Mutating a nanobody against a Desulfonatronum nucleotidyltransferase family protein

The target is a nucleotidyltransferase family protein from Desulfonatronum, possibly a single domain of it: MIEATTIDPATMQRYRETAKRRFDALARQRDERRTKAWEVAHAAGELLRRRFHARMVWVFGSLLQDGLFHDHSDVDVAALGLRQEDILKAVAAVTSLDSDISVDLVIFEDAPKSLRQIIQAEGRPV

The starting nanobody, numbered sequentially along its chain, is: EVQLVESGGGVVQPGGSLRLSCVASRIDVSKQLMAWYRQTPGNQRDWLATITTNDYKEYADSVKGRFTVSRDNAKNTVYLQMNSLRPEDTALYYCRDDLDEYWGQGTLVTVSS

This is the structural model for those sequences.
């Protein structure tokens, strides 16, 4: 037994309390960011359908999975039915929706078949 | 080779109803994004409805509330139920697998008094 004699119980308890407050604060920040990310995802869906006439828009990826959406995660969005000449404008528009939350726009028709199947099976229409 | 065969078109009066069928072979409609389109002479094909693999459905504004897309996976068939038909619904109607760009020959719907 080599450890345990270097820090008194009161000091150790203060360390534990500080660590818990940091974990709780970080958890609240992630929850707030996740809520904002959903707001941005819905705004992207509405923008793509109304301004760019997309026939379908999905959210997919980490935003749909508990615990996988990190502080630097993008919102993954796929759009079906964008006109070729509008693609660059659509990308610019969705990436400008929020200064902190980035949207990664996938052109559904150009995606690999395996990704298209995942989007249809697991994606959430918006 | 993939084949999509539309049927159920015909002549109806305004306000009438038709159900179109699209029987697929060499693809599984339950695993594809399936859609209906229509075309009038001199115009491009217009998208009408899409059904996803988990039965989410979207419609063009011009048909929303009047047309319903559905599928029967056991029969490998996609349907378009068309209600409250109007003369401007007169067109050649196509079923499509939106991923692979296969089209059928279409089925003609004529709405005429």
């Amino acid at each position: 037994m080599i450890e345990a004699t270097t820090i008194d119980p009161a000091t150790m308890q203060r360390y534990r309390e500080t660590a818990k407050r940091r974990f709780d604060a970080l958890a609240r920040q992630r929850d707030e960011r996740r809520t904002k990310a959903w707001e941005v995802a819905h705004a992207a869906g509405e923008l793509l359908r109304r301004r760019f006439h997309a026939r379908m828009v999905w959210v997919f990826g980490s935003l749909l999975q508990d615990g996988l959406f990190h502080d630097h995660s993008d919102v993954d969005v796929a759009a079906l039915g964008l006109r070729q000449e509008d693609i660059l404008k659509a990308v610019a528009a969705v990436t400008s929706l929020d200064s902190d939350i980035s949207v990664d726009l996938v052109i559904f028709e150009d995606a690999p078949k395996s990704l298209r199947q995942i989007i249809q099976a697991e994606g959430r229409p918006v | 080779e993939v084949q999509l065969v539309e049927s159920g078109g015909g002549v109806v009066q305004p306000g009438g109803s038709l159900r179109l069928s699209c029987v697929a072979s060499r693809i599984d409609v339950s695993k594809q994004l399936m859609a209906w389109y229509r075309q009038t002479p001199g115009n491009q094909r217009d998208w009408l409805a899409t059904i996803t693999t988990n039965d989410y459905k979207e419609y063009a504004d011009s048909v929303k509330g009047r047309f319903t897309v559905s599928r029967d996976n056991a029969k490998n068939t996609v349907y378009l139920q068309m209600n409250s038909l109007r003369p401007e619904d007169t067109a050649l109607y196509y079923c499509r697998d939106d991923l692979d760009e296969y089209w059928g020959q279409g089925t003609l719907v004529t709405v005429s008094s």

All structures and binding effects described here are computed predictions, not measurements.

What happens when L33N, Y56I and D98L are made together in the starting nanobody? Computed binding goes down, so the starting design stays. In it, Leu33 rests against the target's Trp58, Leu80, Phe108 and Gln120, the binder's Tyr56 covers target Met56 and Pro125, and its Asp98 forms a salt bridge with target Arg55. The mutant cannot be placed reliably, and the loss cannot be assigned to any one mutation.

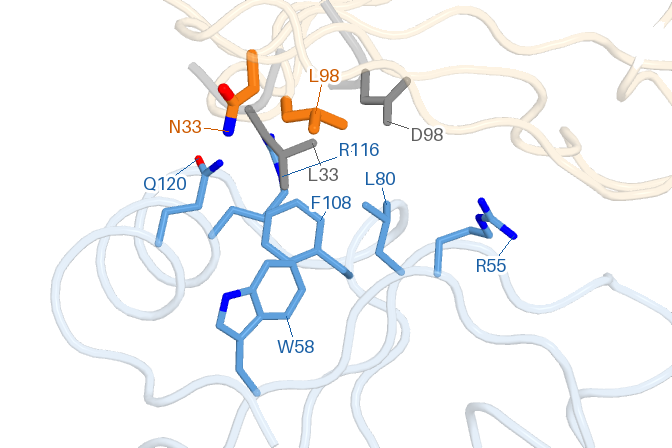
L33N and D98L near target Arg55, Trp58, Leu80 and Phe108, with old side chains in gray, new ones in orange and target residues in blue. Dashes in these pictures mark polar contacts in a single prediction; only those that persist from model to model count as bonds in the text.

What does Q32T, in CDR1, do? It is predicted to stabilize the complex, giving the best design so far. Gln32 only grazes the target's Gln120, and Thr32 makes no lasting contact, so the effect is probably indirect. The binder's Leu99 gains a backbone hydrogen bond to target Arg116 and contact with target Gln117, while its Asp100 pairs with target Lys113. In exchange, binder Leu33 leaves target Leu80, Leu99 leaves target Phe108, and the Asp98 salt bridge is lost.

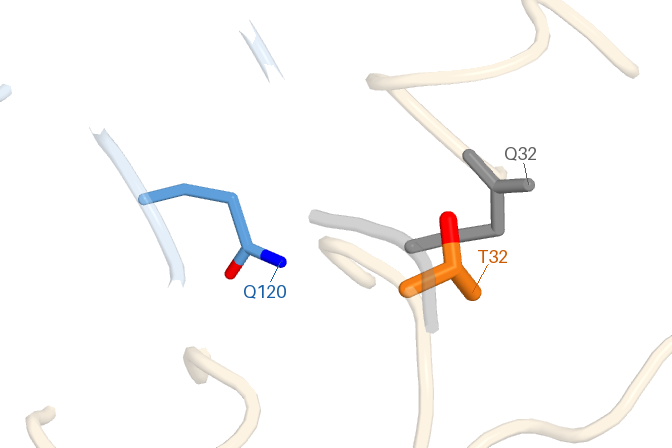
Q32T beside the target's Gln120.

With Thr32 in place, how do L33V, T50A and Y56H fare? Computed binding falls sharply, and no dependable pose emerges. Beforehand, the binder's Leu33 touches target Phe108, its Thr50 and Tyr56 meet target Met56, and Tyr56 also reaches target Pro125. All the replacements are smaller and may leave these nonpolar surfaces poorly covered, though their separate effects are unknown.

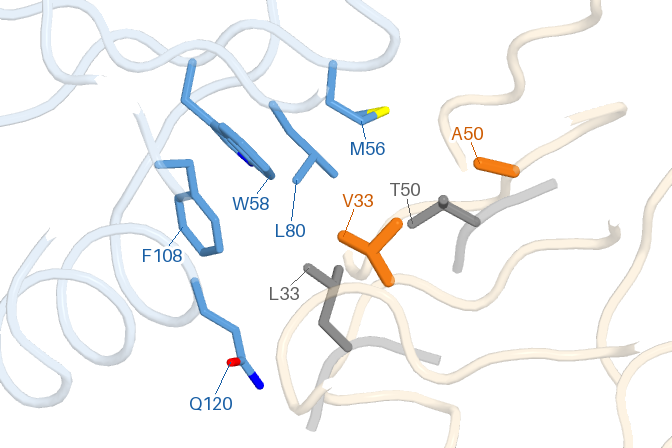
L33V and T50A with target Met56, Trp58, Leu80 and Phe108.

What comes of reversing a charge in CDR2 with E58R? It is predicted to destabilize the complex, and this design is set aside. Like the glutamate, Arg58 lies against the target's Met56, but it brings a positive charge close to target Arg49. In this setting, repulsion may outweigh the contacts that the binder's Lys31 backbone and Leu99 gain with target Gln120.

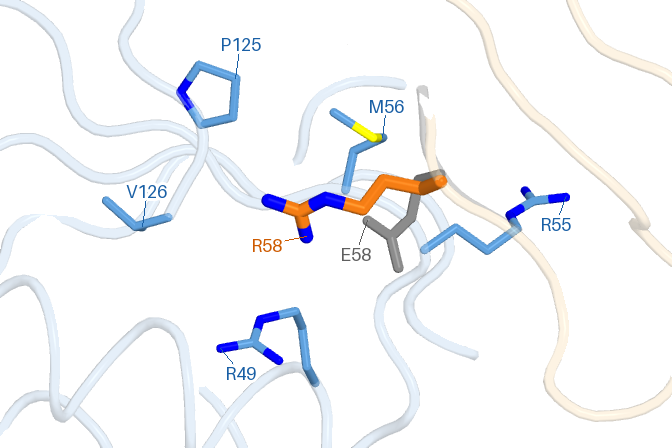
E58R among target Arg49, Arg55, Met56 and Pro125.

And E58D, at the same position? Computed binding goes far down compared with the best design so far. Aspartate keeps the charge but is a methylene shorter, so it may be unable to lean on the target's Met56 as Glu58 does. The mutant's placement is too uncertain to confirm this.

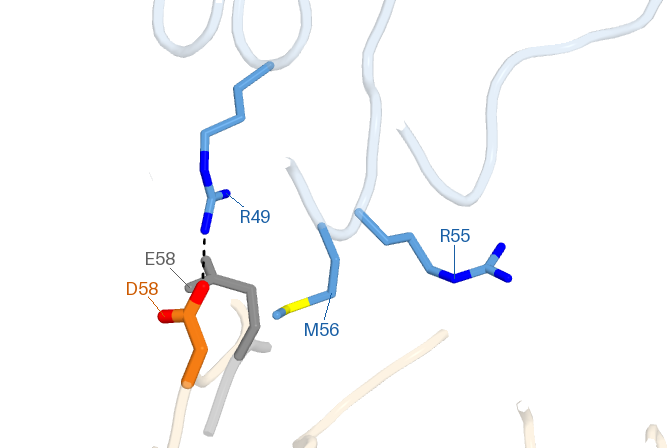
E58D with the target's Arg49, Arg55 and Met56.

How does the complex respond to L33D in CDR1? It is predicted to be strongly destabilized. Leu33 sits against the ring of the target's Phe108, and the aspartate version has no well-defined pose. A short, charged side chain is costly to remove from water and probably makes a poor partner for this hydrophobic patch.

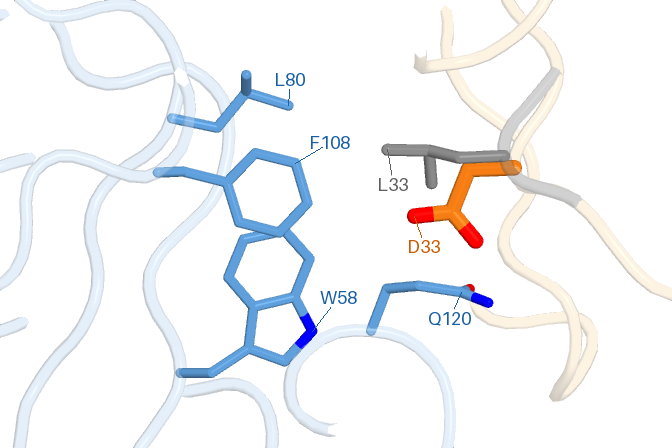
L33D laid onto the earlier design's pose, near target Trp58, Leu80 and Phe108.

What about D98N and L99T, neighbors in CDR3? Computed binding drops steeply. The binder's Asp98 only brushes target Arg116, but its Leu99 lies along target Arg116 and Gln117 and hydrogen bonds to that arginine through its backbone. Threonine offers less nonpolar surface and asparagine removes a charge. Either could matter, and there is no trustworthy structure of the mutant to consult.

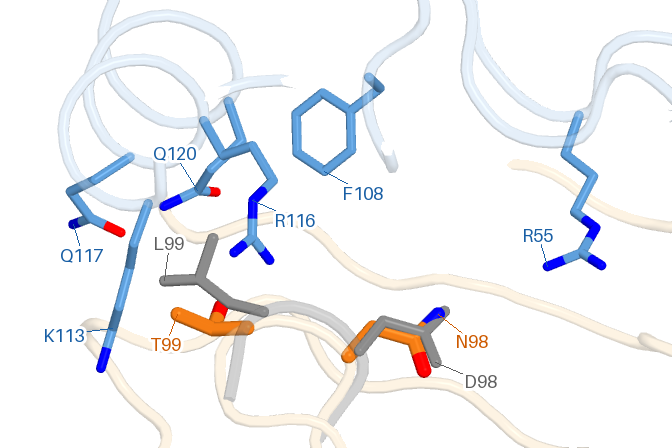
D98N and L99T laid onto the earlier design's pose, with target Arg55, Phe108, Arg116 and Gln117.

What does D98N do alone? It too is predicted to destabilize the complex greatly, leaving the binding mode unresolved. The faint contact between Asp98 and the target's Arg116 does not explain so large an effect. Because asparagine is nearly the same size, a reasonable inference is that the negative charge matters near this arginine-rich surface, even without a steady salt bridge.

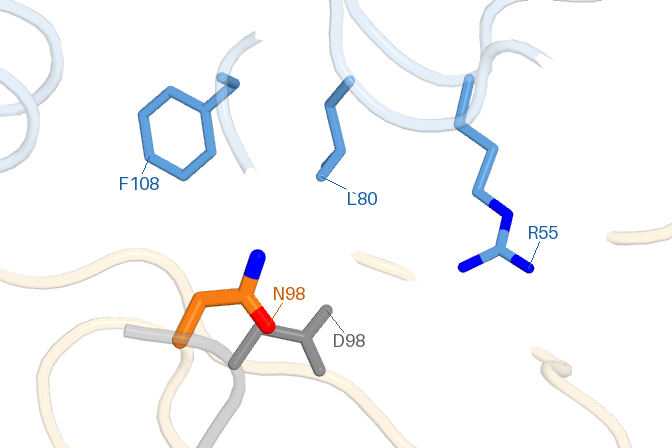
D98N near target Arg55, Leu80 and Phe108.

What if L33Y puts an aromatic ring in CDR1? Computed binding is much lower, and the nanobody cannot be positioned with confidence. Tyrosine could in principle stack on the target's Phe108, where Leu33 rests, but it is bulkier and has a polar tip. Taken with L33D, this suggests a site that needs leucine's size and shape as well as its hydrophobicity.

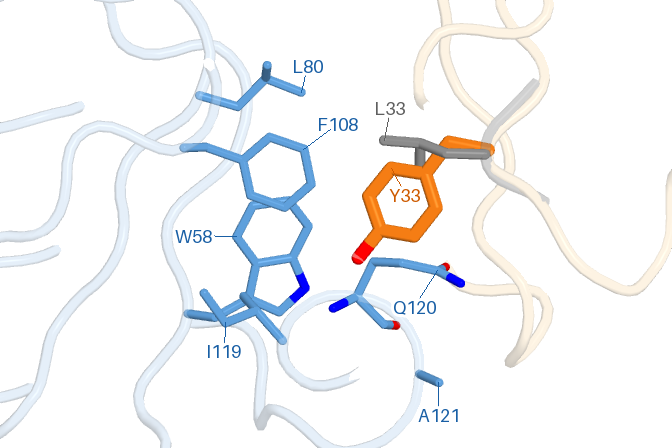
L33Y laid onto the earlier design's pose, among target Trp58, Leu80, Phe108 and Gln120.

How does the pair Y56T and D98L turn out? It is predicted to destabilize the complex severely, with no clear pose. Threonine lacks the ring that the binder's Tyr56 lays over target Met56 and Pro125. Leucine removes the charge of binder Asp98, at the edge of target Arg116. That loss would fit the D98N result, but this design does not separate the two mutations.

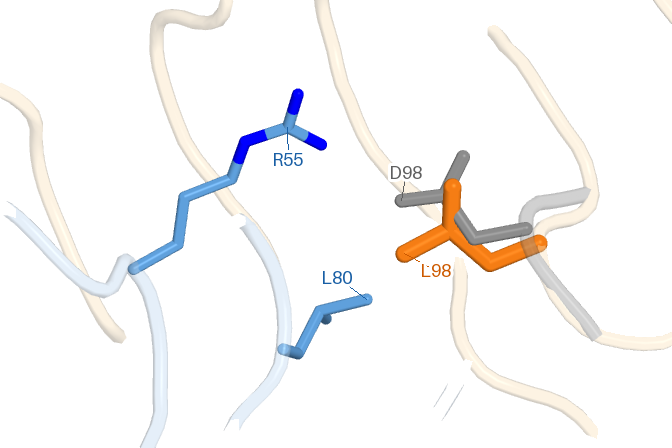
D98L laid onto the earlier design's pose, beside target Arg55 and Leu80.

What follows from combining K31A, T53Y and D98W? Computed binding goes down a long way. The original residues make only glancing contacts: Lys31 with target Gln117 and Gln120, Thr53 with target Gln120 and Ala121, and Asp98 with target Arg116. The large rings may crowd the interface, and the charge at position 98 is gone again, but without a reliable pose these remain guesses.

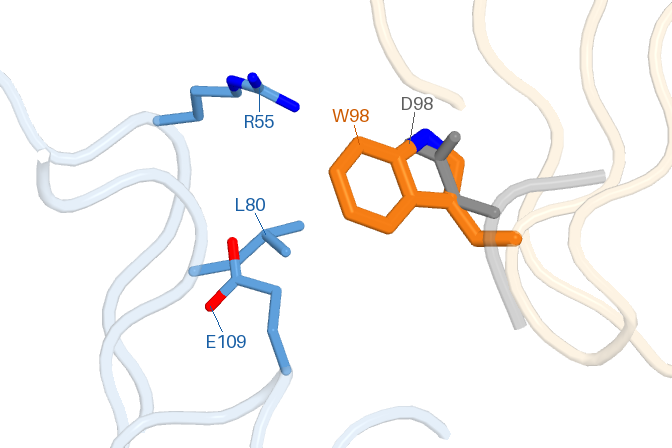
D98W laid onto the earlier design's pose, with target Arg55, Leu80 and Glu109.

What is the effect of T53V, K57I and D98E? Computed binding goes up, and all three join Thr32 in the best design so far. Val53 settles against the target's Gln120 and Ala121, which threonine only skims, and the binder's Lys31 gains a backbone hydrogen bond to that glutamine. Glu98 keeps the negative charge and lightly touches target Arg55 and Leu80 instead of Arg116. Binder position 57 has no steady contact before or after. Closer packing by valine is a plausible cause, though no design isolates it.

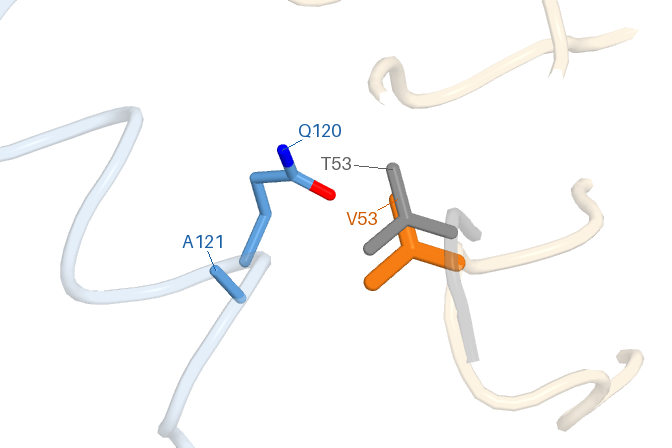
T53V beside target Gln120 and Ala121.

What does L99F do in CDR3? It is predicted to stabilize the complex and is carried forward. Phe99 keeps leucine's backbone hydrogen bond to target Arg116 and its contacts with Arg116 and Gln117, and also reaches the target's Phe108, Lys113 and Gln120. The broad ring probably covers this helical surface more fully. Elsewhere, binder Thr52 gains contact with target Met56 as binder Glu58 loses it. The gain comes even though the binder's Asp100 loses its salt bridge and its Arg96 nears the like-charged target Arg55.

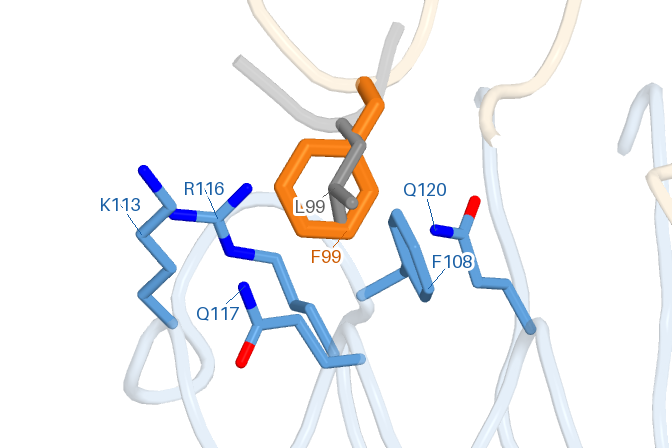
L99F with target Phe108, Lys113, Arg116, Gln117 and Gln120.

How does V53R fare in CDR2? Computed binding falls heavily, so valine stays. In the best design so far, Val53 contacts the target's Gln120. Arg53 touches both that residue and target Ala121, and salt bridges appear from binder Glu58 to target Arg49 and from binder Asp100 to target Lys113. These contacts do not explain the loss. Confining a long, charged side chain here may cost more than it returns.

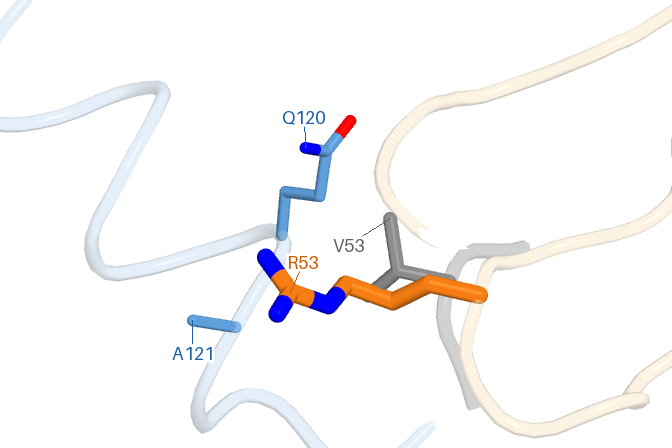
V53R next to the target's Gln120 and Ala121.

What about D28S, in CDR1? Computed binding is essentially unchanged, and the best design so far stands. Neither aspartate nor serine makes a persistent contact with the target, which fits a position outside the interface.

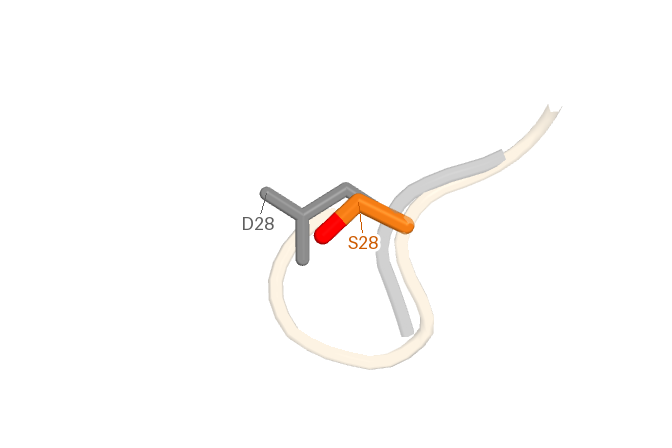
D28S, with no target residue close enough to be drawn.

What happens when F99Y adds a hydroxyl to the ring? The mutation is predicted to destabilize the complex markedly, and phenylalanine is kept. Tyr99 still meets the target's Phe108, Arg116, Gln117 and Gln120, but loses the contact with target Lys113 and the backbone hydrogen bond to Arg116. Accommodating the hydroxyl may shift the ring and its backbone. A new salt bridge between binder Glu58 and target Arg49 evidently does not compensate.

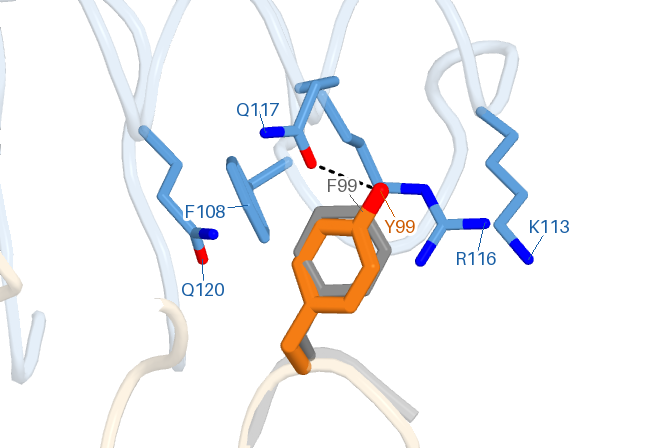
F99Y among target Phe108, Lys113, Arg116, Gln117 and Gln120.

What do D28S and E58R do together? Computed binding rises, and both enter the best design so far. Position 28 stays out of contact. Where Glu58 only grazes the target's Arg49, Arg55 and Met56, Arg58 lies against them and hydrogen bonds to the backbone of target Ala54 and Arg55, despite the like charge of Arg49. Since D28S alone is neutral, the arginine probably supplies the gain. Those hydrogen bonds are absent from the earlier E58R design, suggesting that its value depends on the surrounding mutations.

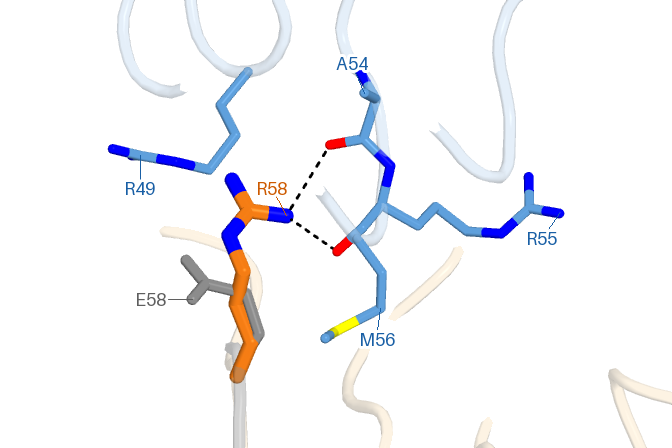
E58R with target Arg49, Ala54, Arg55 and Met56.

What results from restoring two starting residues with S28D and T32Q, while adding N54A? Computed binding goes down sharply, and none is kept. The binder's Asn54 hydrogen bonds to the backbone of target Ala121, whereas alanine makes no steady contact. Binder position 28 remains free, and either residue at 32 only brushes target Gln120. The lost hydrogen bond and the reversal of Q32T could both contribute.

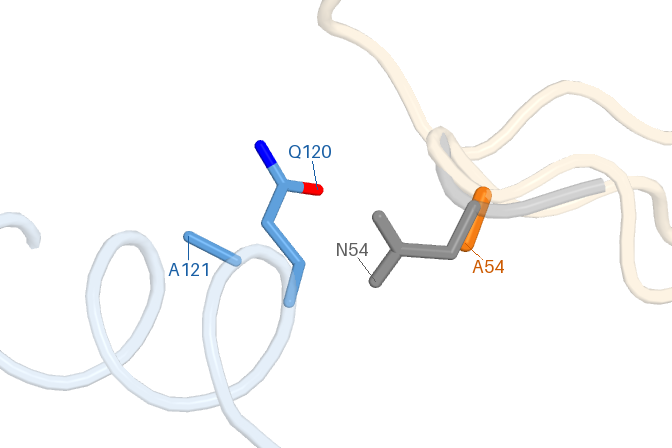
N54A near target Gln120 and Ala121.

Which design is best overall? It carries D28S, Q32T, T53V, K57I, E58R, D98E and L99F. Its interface is confidently modelled, and its computed binding is far above that of the start.

Its sequence is: EVQLVESGGGVVQPGGSLRLSCVASRISVSKTLMAWYRQTPGNQRDWLATITVNDYIRYADSVKGRFTVSRDNAKNTVYLQMNSLRPEDTALYYCRDEFDEYWGQGTLVTVSS

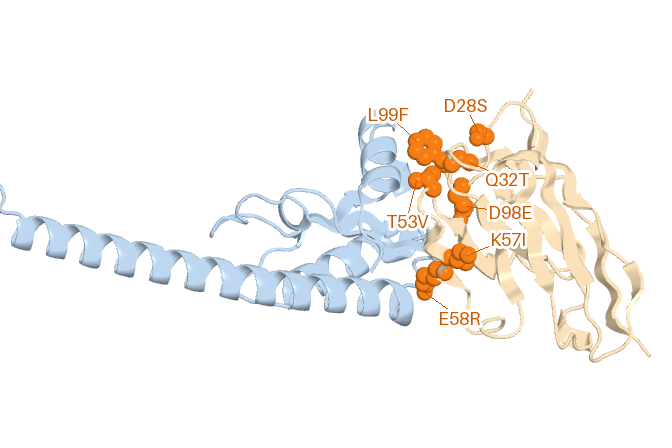
The whole final complex, with the target in pale blue, the binder in pale orange and side chains that differ from the start as orange spheres.

What does this target want from a binder? The predictions favor closely fitted nonpolar side chains. These are leucine at binder position 33 against target Trp58 and Phe108, and phenylalanine at 99 against target Phe108 and the helix from Lys113 to Gln120. The binder's Thr50, Thr52 and Tyr56 surround target Met56, a compact valine at 53 meets target Gln120, and threonine at 32 appears to help indirectly.

Among polar contacts, the predictions favor an acidic residue at binder position 98. In the final design, Glu98 forms a salt bridge with target Arg55, which the binder's framework residues Tyr37 and Trp47 also hold. The binder's Asp61 pairs with target Arg50, and its Asn54 and Arg58 hydrogen bond to the target's backbone, with arginine favored only in the setting where it makes those bonds.

The predictions argue against aspartate or tyrosine at binder position 33, arginine at 53, aspartate at 58, loss of the charge at 98, and tyrosine at 99. Extra salt bridges elsewhere do not rescue computed binding when the side chain at 53 or 99 is poorly suited.